Biochemist: This site on acylphosphatase mixes a glycine-rich loop, whose backbone offers hydrogen bonds, with charged arginines and exposed aromatic rings. How does an antibody Fv satisfy all three?

The target: MSAYQLTVYGRVQGVGFRWSTLRLATEMKMAGTVKNLLDGSVQIVIEGPEEKIAVFIEKLEHNLTPFAKVSSIDKQPIPNQNLTDFQIID

The starting Fv: VH: QVHLEESGGGLVKPGGSLRLSCVASGFTFSSDAMSWIRQAPGKGLEWLSYINEDGSYTSNADSMKGRFTISRDNARSSLYLQVHSLRVEDTAVYYCARPGEDEDELFLALLHWGQGTLVTVSS VL: QSALTQPPSASGTPGQRVTISCSGSSSNVGIEDVHWYQQLPGTAPKLLIYSDSRRPSGVPDRFSGSRSGTSASLAISGLRSEDEADYYCAAFDVISETRVFGTGTKVTVL

Predicted starting complex, target first:
């Protein structure tokens, strides 16, 4: 079980990206959070096996929603948070 | 110095068709998604349709499905709206609009608007 | 397709503060940022406020916005005769995957 903080840059606010991220994480049965940052990026905390996290990131970069356009994702390891669900937070 | 110029409006009878155009300048047209919005006389704004940067994805408001087709020609910096089976209630000013997509405008919705083209549907 | 609800009109005298409400739902205003447009008579709409509270270059700071819960508000302080216009809120709706506008508010300066 690993945990990462992802910072997602691009056209990712105001286009349903957080909602689509919640749907993806729920479908993949992964725990975490997603929120908008003031600089226009989206911050995601994601927990799970390394292989599942890699698939999750690949899906974020491609085909998550037709209205969003991901330019880059910064990935930072963090300690496990022992989260039980995935939530949109403020 | 972003400029959007709509054209192709005019008087048309119910059941008729028009092709609206929007010519863009002052930015890299192929890098931006585009929208059409309309406003009936004395009424509010209504979003009609959206097209992404390369035209691979389009969507229309539910009330307009099957009658309106959005397209773009990136080589000519032009956006189009083909309107069919026109009704009197389609009488409106039609606007094209550009959302801001550069780093400084990531939060902007519809930053640049044209001045509109009037479509009048009347017998 | 649902619209965001705004009062049809608001009025004030020069120098007063006028507020305009925008009521949405959990699938739009409750989760996505709200933008505001000003439309002066006979002109195209202009972006007035974006991302709830930010002003584009050239918009005076007497225009301010906020969002809380499923509602948003535009405030015009120091009302001036040139503020007489129609005002629209807008947000993305995540369920319908469309942009929705408010019903519009005509501001009259008395």
């Amino acid at each position: 079980m690993s945990a990462y903080q992802l910072t997602v840059y691009g056209r990712v606010q105001g286009v349903g990206f957080r909602w689509s991220t919640l749907r993806l994480a729920t479908e993949m049965k992964m725990a975490g959070t997603v929120k908008n940052l003031l600089d226009g990026s989206v911050q995601i905390v994601i927990e799970g096996p390394e292989e599942k996290i890699a698939v999750f990131i690949e899906k974020l970069e491609h085909n998550l929603t037709p209205f969003a356009k991901v330019s880059s994702i910064d990935k930072q390891p963090i300690p496990n948070q022992n989260l039980t669900d995935f939530q949109i937070i403020d | 110095q972003v400029h959007l110029e709509e054209s192709g409006g005019g008087l048309v009878k119910p059941g008729g068709s028009l092709r609206l155009s929007c010519v863009a300048s002052g930015f890299t047209f192929s890098s931006d998604a585009m929208s059409w919005i309309r406003q009936a006389p004395g009424k509010g704004l209504e979003w009609l349709s959206y097209i992404n940067e390369d035209g691979s994805y389009t969507s229309n408001a539910d009330s307009m499905k099957g009658r309106f087709t959005i397209s773009r020609d990136n080589a000519r910096s032009s956006l189009y709206l083909q309107v069919h089976s026109l009704r009197v209630e389609d009488t409106a000013v039609y606007y094209c609009a550009r959302p801001g997509e550069d780093e400084d405008e990531l939060f902007l919705a519809l930053l640049h608007w044209g001045q509109g083209t009037l479509v009048t549907v009347s017998s | 397709q649902s619209a965001l609800t705004q009062p049809p009109s608001a009025s004030g005298t020069p120098g007063q503060r006028v507020t305009i409400s925008c009521s949405g739902s959990s699938s739009n205003v409750g989760i996505e940022d709200v933008h505001w447009y000003q439309q002066l008579p006979g002109t195209a709409p202009k972006l007035l406020i974006y991302s709830d509270s930010r002003r584009p270059s050239g918009v005076p700071d007497r225009f301010s916005g906020s969002r809380s819960g499923t509602s948003a508000s535009l405030a015009i302080s120091g009302l001036r005769s040139e503020d007489e216009a129609d005002y629209y809120c807008a947000a993305f709706d995540v369920i319908s995957e469309t942009r929705v506008f408010g019903t519009g508010t005509k501001v009259t300066v008395l």

Structural biologist: Initially, heavy-chain Glu53 and light-chain Glu32 pair with the target's Arg11 and Arg18, while hydrophobic side chains meet its Trp19 and Phe67. Numbering is sequential along each chain. All structures and outcomes here are computed predictions, not measurements.

Biochemist: What happens with heavy-chain Glu105 to Gly and light-chain Ile31 to Val?

Structural biologist: That candidate is predicted to bind worse, with no reliable pose. Ile31 lies against the target's Trp19 and Ile88, whereas Glu105 has no stable partner. Valine may cover less, or glycine may loosen CDR-H3.

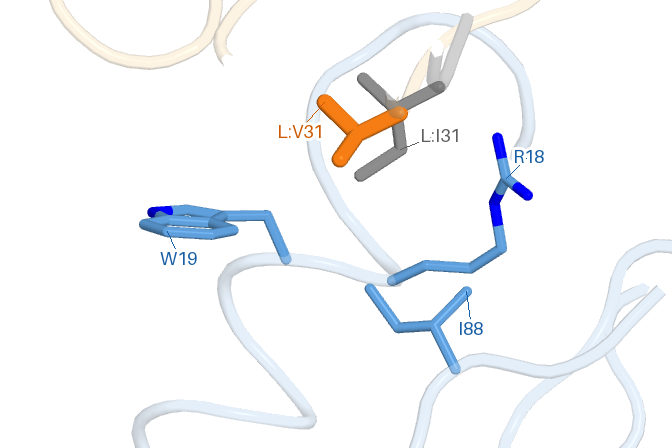
Light-chain Ile31 to Val near Arg18, Trp19 and Ile88, with the old side chain gray, the new orange and target residues blue. The close-ups each come from a single predicted structure, whose polar contacts are dashed; the discussion ignores those that don't recur across predictions.

Biochemist: And heavy-chain Glu101 to Tyr with light-chain Phe92 to Arg?

Structural biologist: Predicted binding is far worse, and the placement is uncertain. Glu101 has no lasting contact, but Phe92 covers the target's Gly14, Val15, Gly16 and Phe67. Charge plausibly suits that nonpolar patch poorly.

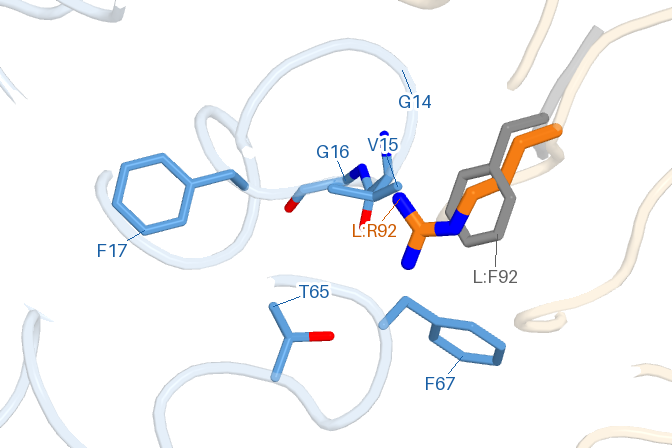
Light-chain Phe92 to Arg, overlaid on the template's pose near target Val15 and Phe67.

Biochemist: How about heavy-chain Ala33 to Leu and Glu53 to Arg?

Structural biologist: This pair is predicted to bind worse and yields no trustworthy pose. Ala33 only grazes the target's Arg11, while Glu53 forms a salt bridge with it. Reversing that charge could cause repulsion, and leucine could add crowding.

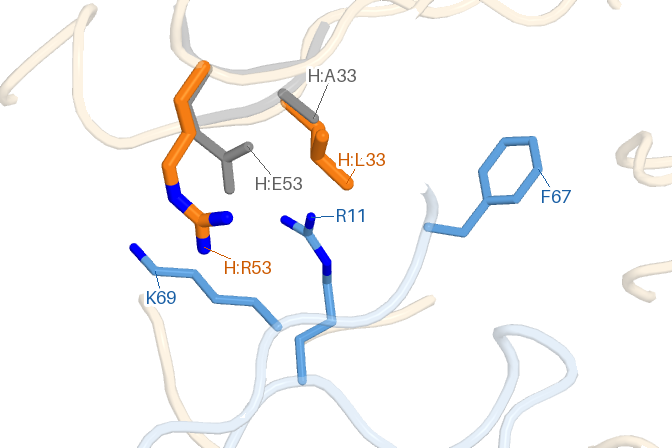
Heavy-chain Ala33 to Leu and Glu53 to Arg, overlaid on the template's pose near target Arg11.

Biochemist: What about heavy-chain Phe107 to Tyr with light-chain Phe92 to Leu?

Structural biologist: The candidate is predicted to bind far better and becomes the template. Tyr107 rests on the target's Arg11 and Val15, where phenylalanine had no steady hold. Leu92 gives up the glycines but keeps Val15 and Phe67, which heavy-chain Leu108 now reaches too. The smaller leucine may let CDR-H3 settle closer, though the credit cannot be divided.

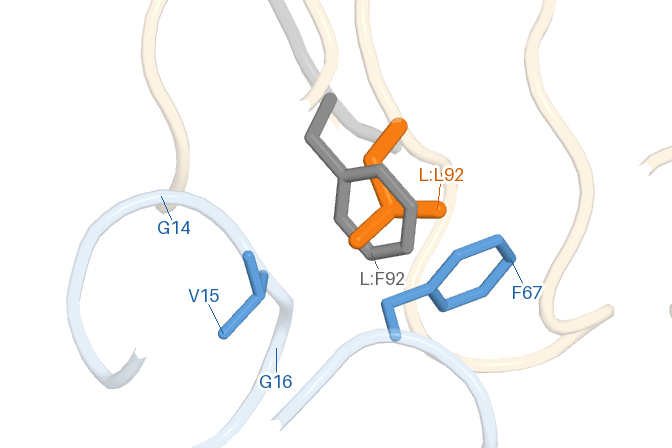
Light-chain Phe92 to Leu beside target Gly14, Val15, Gly16 and Phe67.

Biochemist: Then heavy-chain Glu105 to Tyr and light-chain Ile31 to Phe?

Structural biologist: Better binding is predicted, so both edits enter the template. Phe31 keeps the backbone hydrogen bond to the target's Arg18 and spreads across Arg18, Trp19 and Ile88, a surface that may suit a flat ring. Light-chain Glu32 gains a hydrogen bond to Val15's backbone. Glu105 only brushed the target and Tyr105 has no steady contact, leaving its contribution unclear.

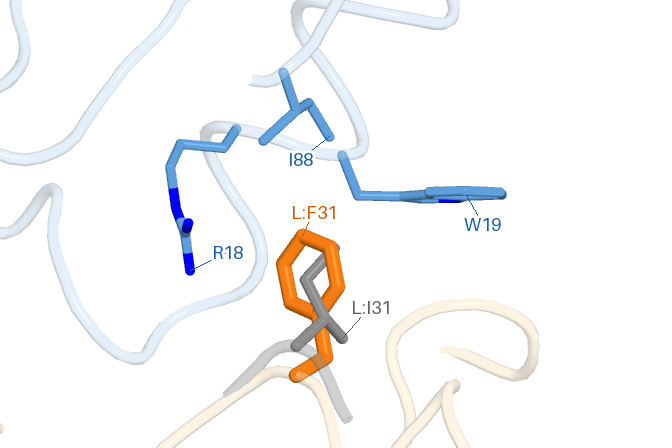
Light-chain Ile31 to Phe beside target Arg18, Trp19 and Ile88.

Biochemist: Suppose heavy-chain Tyr107 goes to Gln and light-chain Phe31 to Leu?

Structural biologist: The prediction is far worse binding. Gln107 adds a hydrogen bond to the target's Arg11, but Leu31 stops packing against Arg18, and heavy-chain Ser59 leaves Pro66 and Phe67. The new bond apparently cannot compensate for removing both rings.

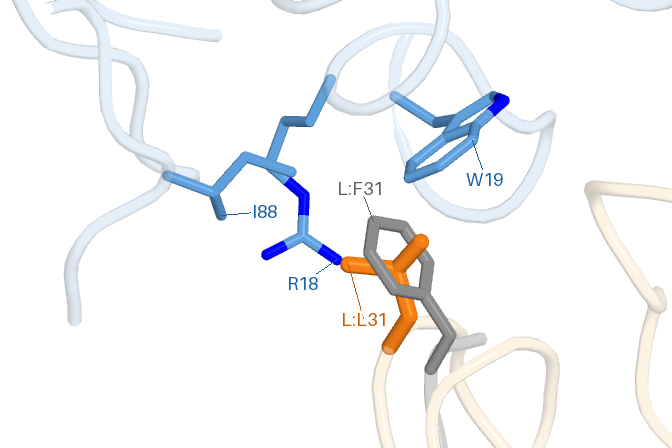
Light-chain Phe31 to Leu near target Arg18, Trp19 and Ile88.

Biochemist: And heavy-chain Ser59 to Asn, in CDR-H2?

Structural biologist: It is predicted to bind worse. Serine touches the target's Pro66 and Phe67; asparagine keeps only Phe67, although light-chain Glu97 picks up Pro66. A larger polar group may sit awkwardly against these nonpolar rings.

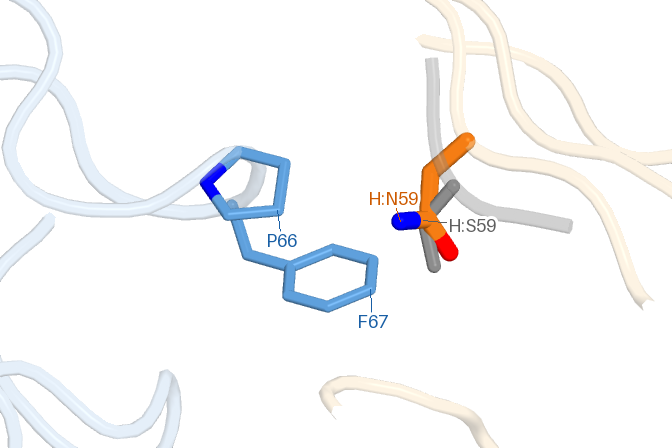
Heavy-chain Ser59 to Asn beside target Pro66 and Phe67.

Biochemist: What of heavy-chain Tyr107 to Asp with light-chain Leu92 to Ile?

Structural biologist: Far worse binding is expected. Ile92 preserves leucine's contacts with the target's Val15 and Phe67, but Asp107 loses Arg11 and scarcely reaches Gln13. I suspect the missing ring, though isoleucine's branching could also matter.

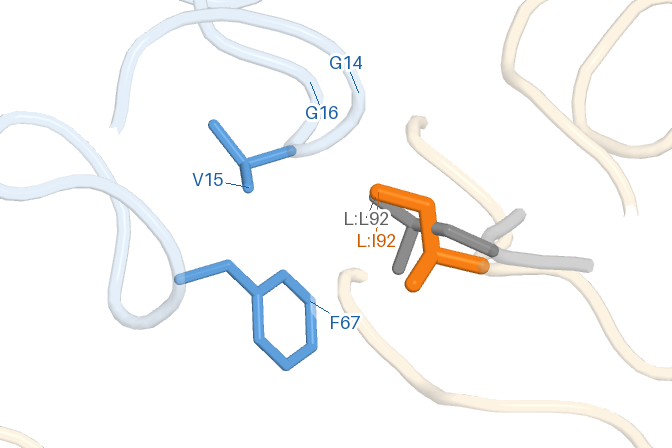
Light-chain Leu92 to Ile near target Val15 and Phe67.

Biochemist: How do heavy-chain Tyr50 to Asp and light-chain Ile95 to Trp fare?

Structural biologist: Predicted binding is about the same, so the template stays. Trp95 meets the target's Trp19 as isoleucine did, while Asp50 keeps Phe67 but drops Pro66. Heavy-chain Glu53 and Tyr107 release Arg11, heavy-chain Asp32 pairs with it, and hydrogen bonds form to the target's Asn63 and Lys69. Gains and losses seem to cancel.

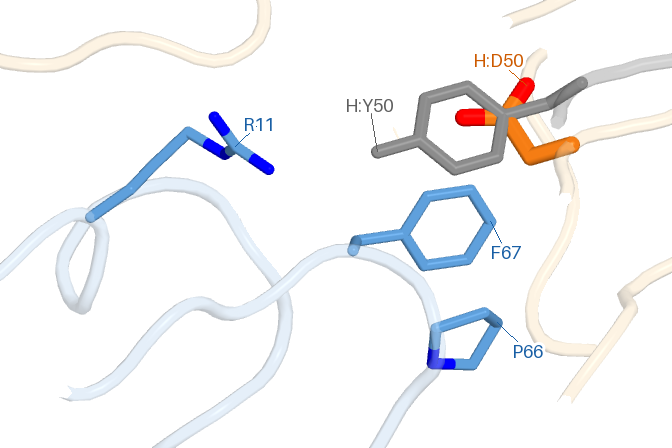
Heavy-chain Tyr50 to Asp near target Arg11, Pro66 and Phe67.

Biochemist: And heavy-chain Leu108 to Phe with light-chain Val94 to Ala?

Structural biologist: This candidate is predicted to bind far worse, without a dependable pose. In the template, Leu108 touches the target's Val15 and Phe67, and Val94 touches Trp19. Phenylalanine might crowd the loop, or alanine might leave a gap.

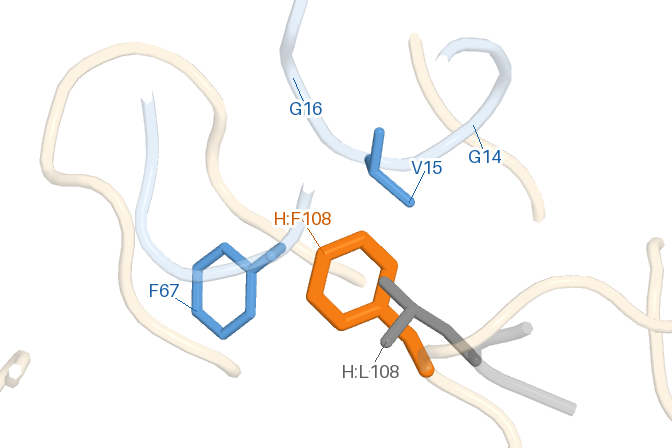
Heavy-chain Leu108 to Phe near target Gly14, Val15 and Phe67.

Biochemist: What about light-chain Val94 to Tyr and Glu97 to Asn, both in CDR-L3?

Structural biologist: They are predicted to bind far worse. Tyr94 still meets the target's Trp19, and Asn97 rests on Pro66, which glutamate only skimmed. CDR-H3 gains contacts at Gln13, but heavy-chain Leu108 leaves Val15 and Phe67, and light-chain Glu32 loses its bond to Val15. The edits may shift the whole fit.

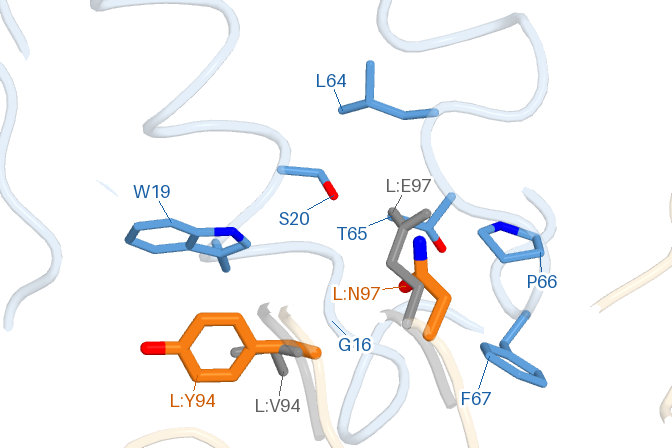
Light-chain Val94 to Tyr and Glu97 to Asn near target Trp19 and Pro66.

Biochemist: Then light-chain Phe31 to Tyr and Ile95 to Thr?

Structural biologist: Binding comes out far worse in the prediction. Both positions still touch the target's Trp19, but Tyr31 loses Ile88 and Arg18, backbone hydrogen bond included. The hydroxyl may displace the ring, and threonine offers less nonpolar surface.

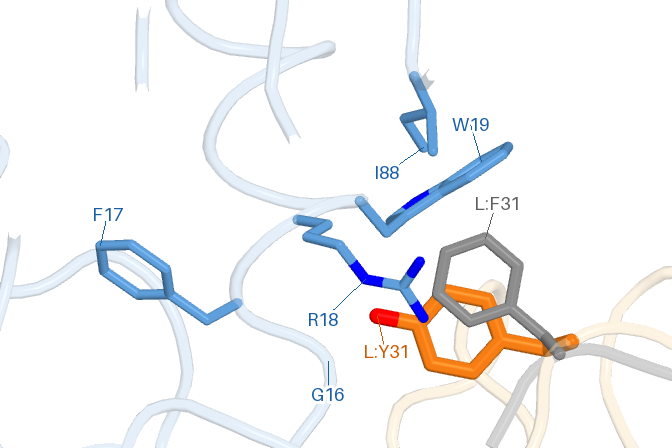
Light-chain Phe31 to Tyr beside target Arg18, Trp19 and Ile88.

Biochemist: And heavy-chain Glu53 to Val?

Structural biologist: It is predicted to bind worse. The salt bridge to the target's Arg11 disappears, and valine finds no partner. Heavy-chain Asp102 pairs with Arg11 instead, apparently without making up the loss. Like the arginine candidate, this suggests an acid belongs here.

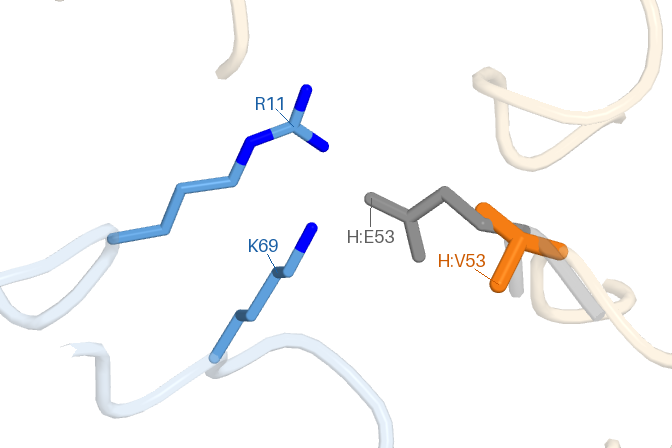
Heavy-chain Glu53 to Val near target Arg11 and Lys69.

Biochemist: What does heavy-chain Leu108 to Gln do?

Structural biologist: This candidate is predicted to bind better and becomes the template. Glutamine trades leucine's contacts with the target's Val15 and Phe67 for Gln13 and Gly14, hydrogen-bonding to Gln13's backbone. Heavy-chain Asp32 and Asp102 also gain salt bridges to Arg11. A slender amide probably suits the exposed backbone.

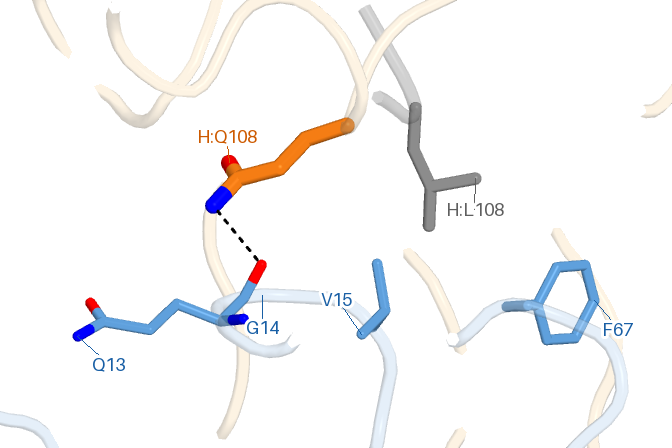
Heavy-chain Leu108 to Gln near target Gln13, Gly14, Val15 and Phe67.

Biochemist: And heavy-chain Ser59 to Leu?

Structural biologist: Predicted binding is essentially unchanged, so serine stays. Leucine adds the target's Phe67 to serine's Pro66 contact, while heavy-chain Tyr57 loses Asn63. Nonpolar bulk seems tolerated here, unlike asparagine's amide, but brings no gain.

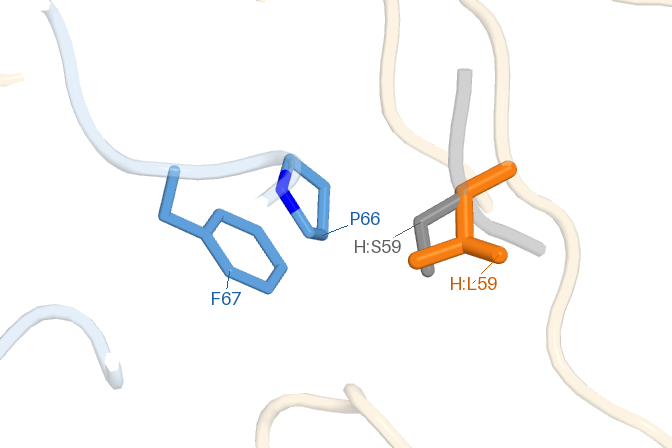
Heavy-chain Ser59 to Leu beside target Pro66 and Phe67.

Biochemist: Which design comes out best overall?

Structural biologist: The one carrying heavy-chain Tyr105, Tyr107 and Gln108 with light-chain Phe31 and Leu92. It is predicted to bind far better than the start, with a confidently modelled interface.

Its sequence: VH: QVHLEESGGGLVKPGGSLRLSCVASGFTFSSDAMSWIRQAPGKGLEWLSYINEDGSYTSNADSMKGRFTISRDNARSSLYLQVHSLRVEDTAVYYCARPGEDEDYLYQALLHWGQGTLVTVSS VL: QSALTQPPSASGTPGQRVTISCSGSSSNVGFEDVHWYQQLPGTAPKLLIYSDSRRPSGVPDRFSGSRSGTSASLAISGLRSEDEADYYCAALDVISETRVFGTGTKVTVL

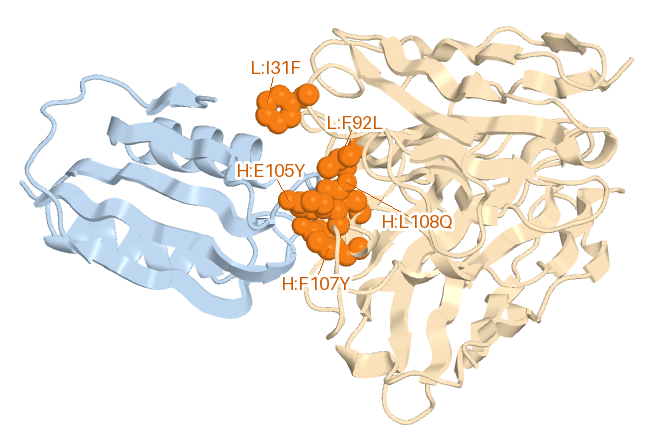
The final complex, with the target pale blue, the binder pale orange and side chains that differ from the start as orange spheres.

Biochemist: So what does this target want from a binder?

Structural biologist: The predictions favor acids facing its arginines: heavy-chain Asp32, Glu53 and Asp102 at Arg11, and light-chain Glu32 and Glu97 at Arg18 and Arg23. Its loop from Val12 to Gly16 takes backbone hydrogen bonds from heavy-chain Tyr107 and Gln108 and light-chain Glu32. Its Trp19 is covered by nonpolar light-chain Phe31, Val94 and Ile95, and its Pro66 and Phe67 patch by heavy-chain Tyr50 and Tyr57 and light-chain Leu92.

On their own, valine at heavy-chain 53 and asparagine at heavy-chain 59 are disfavored. Paired edits suggest, less firmly, that one should avoid losing the ring at heavy-chain 107, adding one at heavy-chain 108, putting charge at light-chain 92, or replacing light-chain Phe31 or Val94.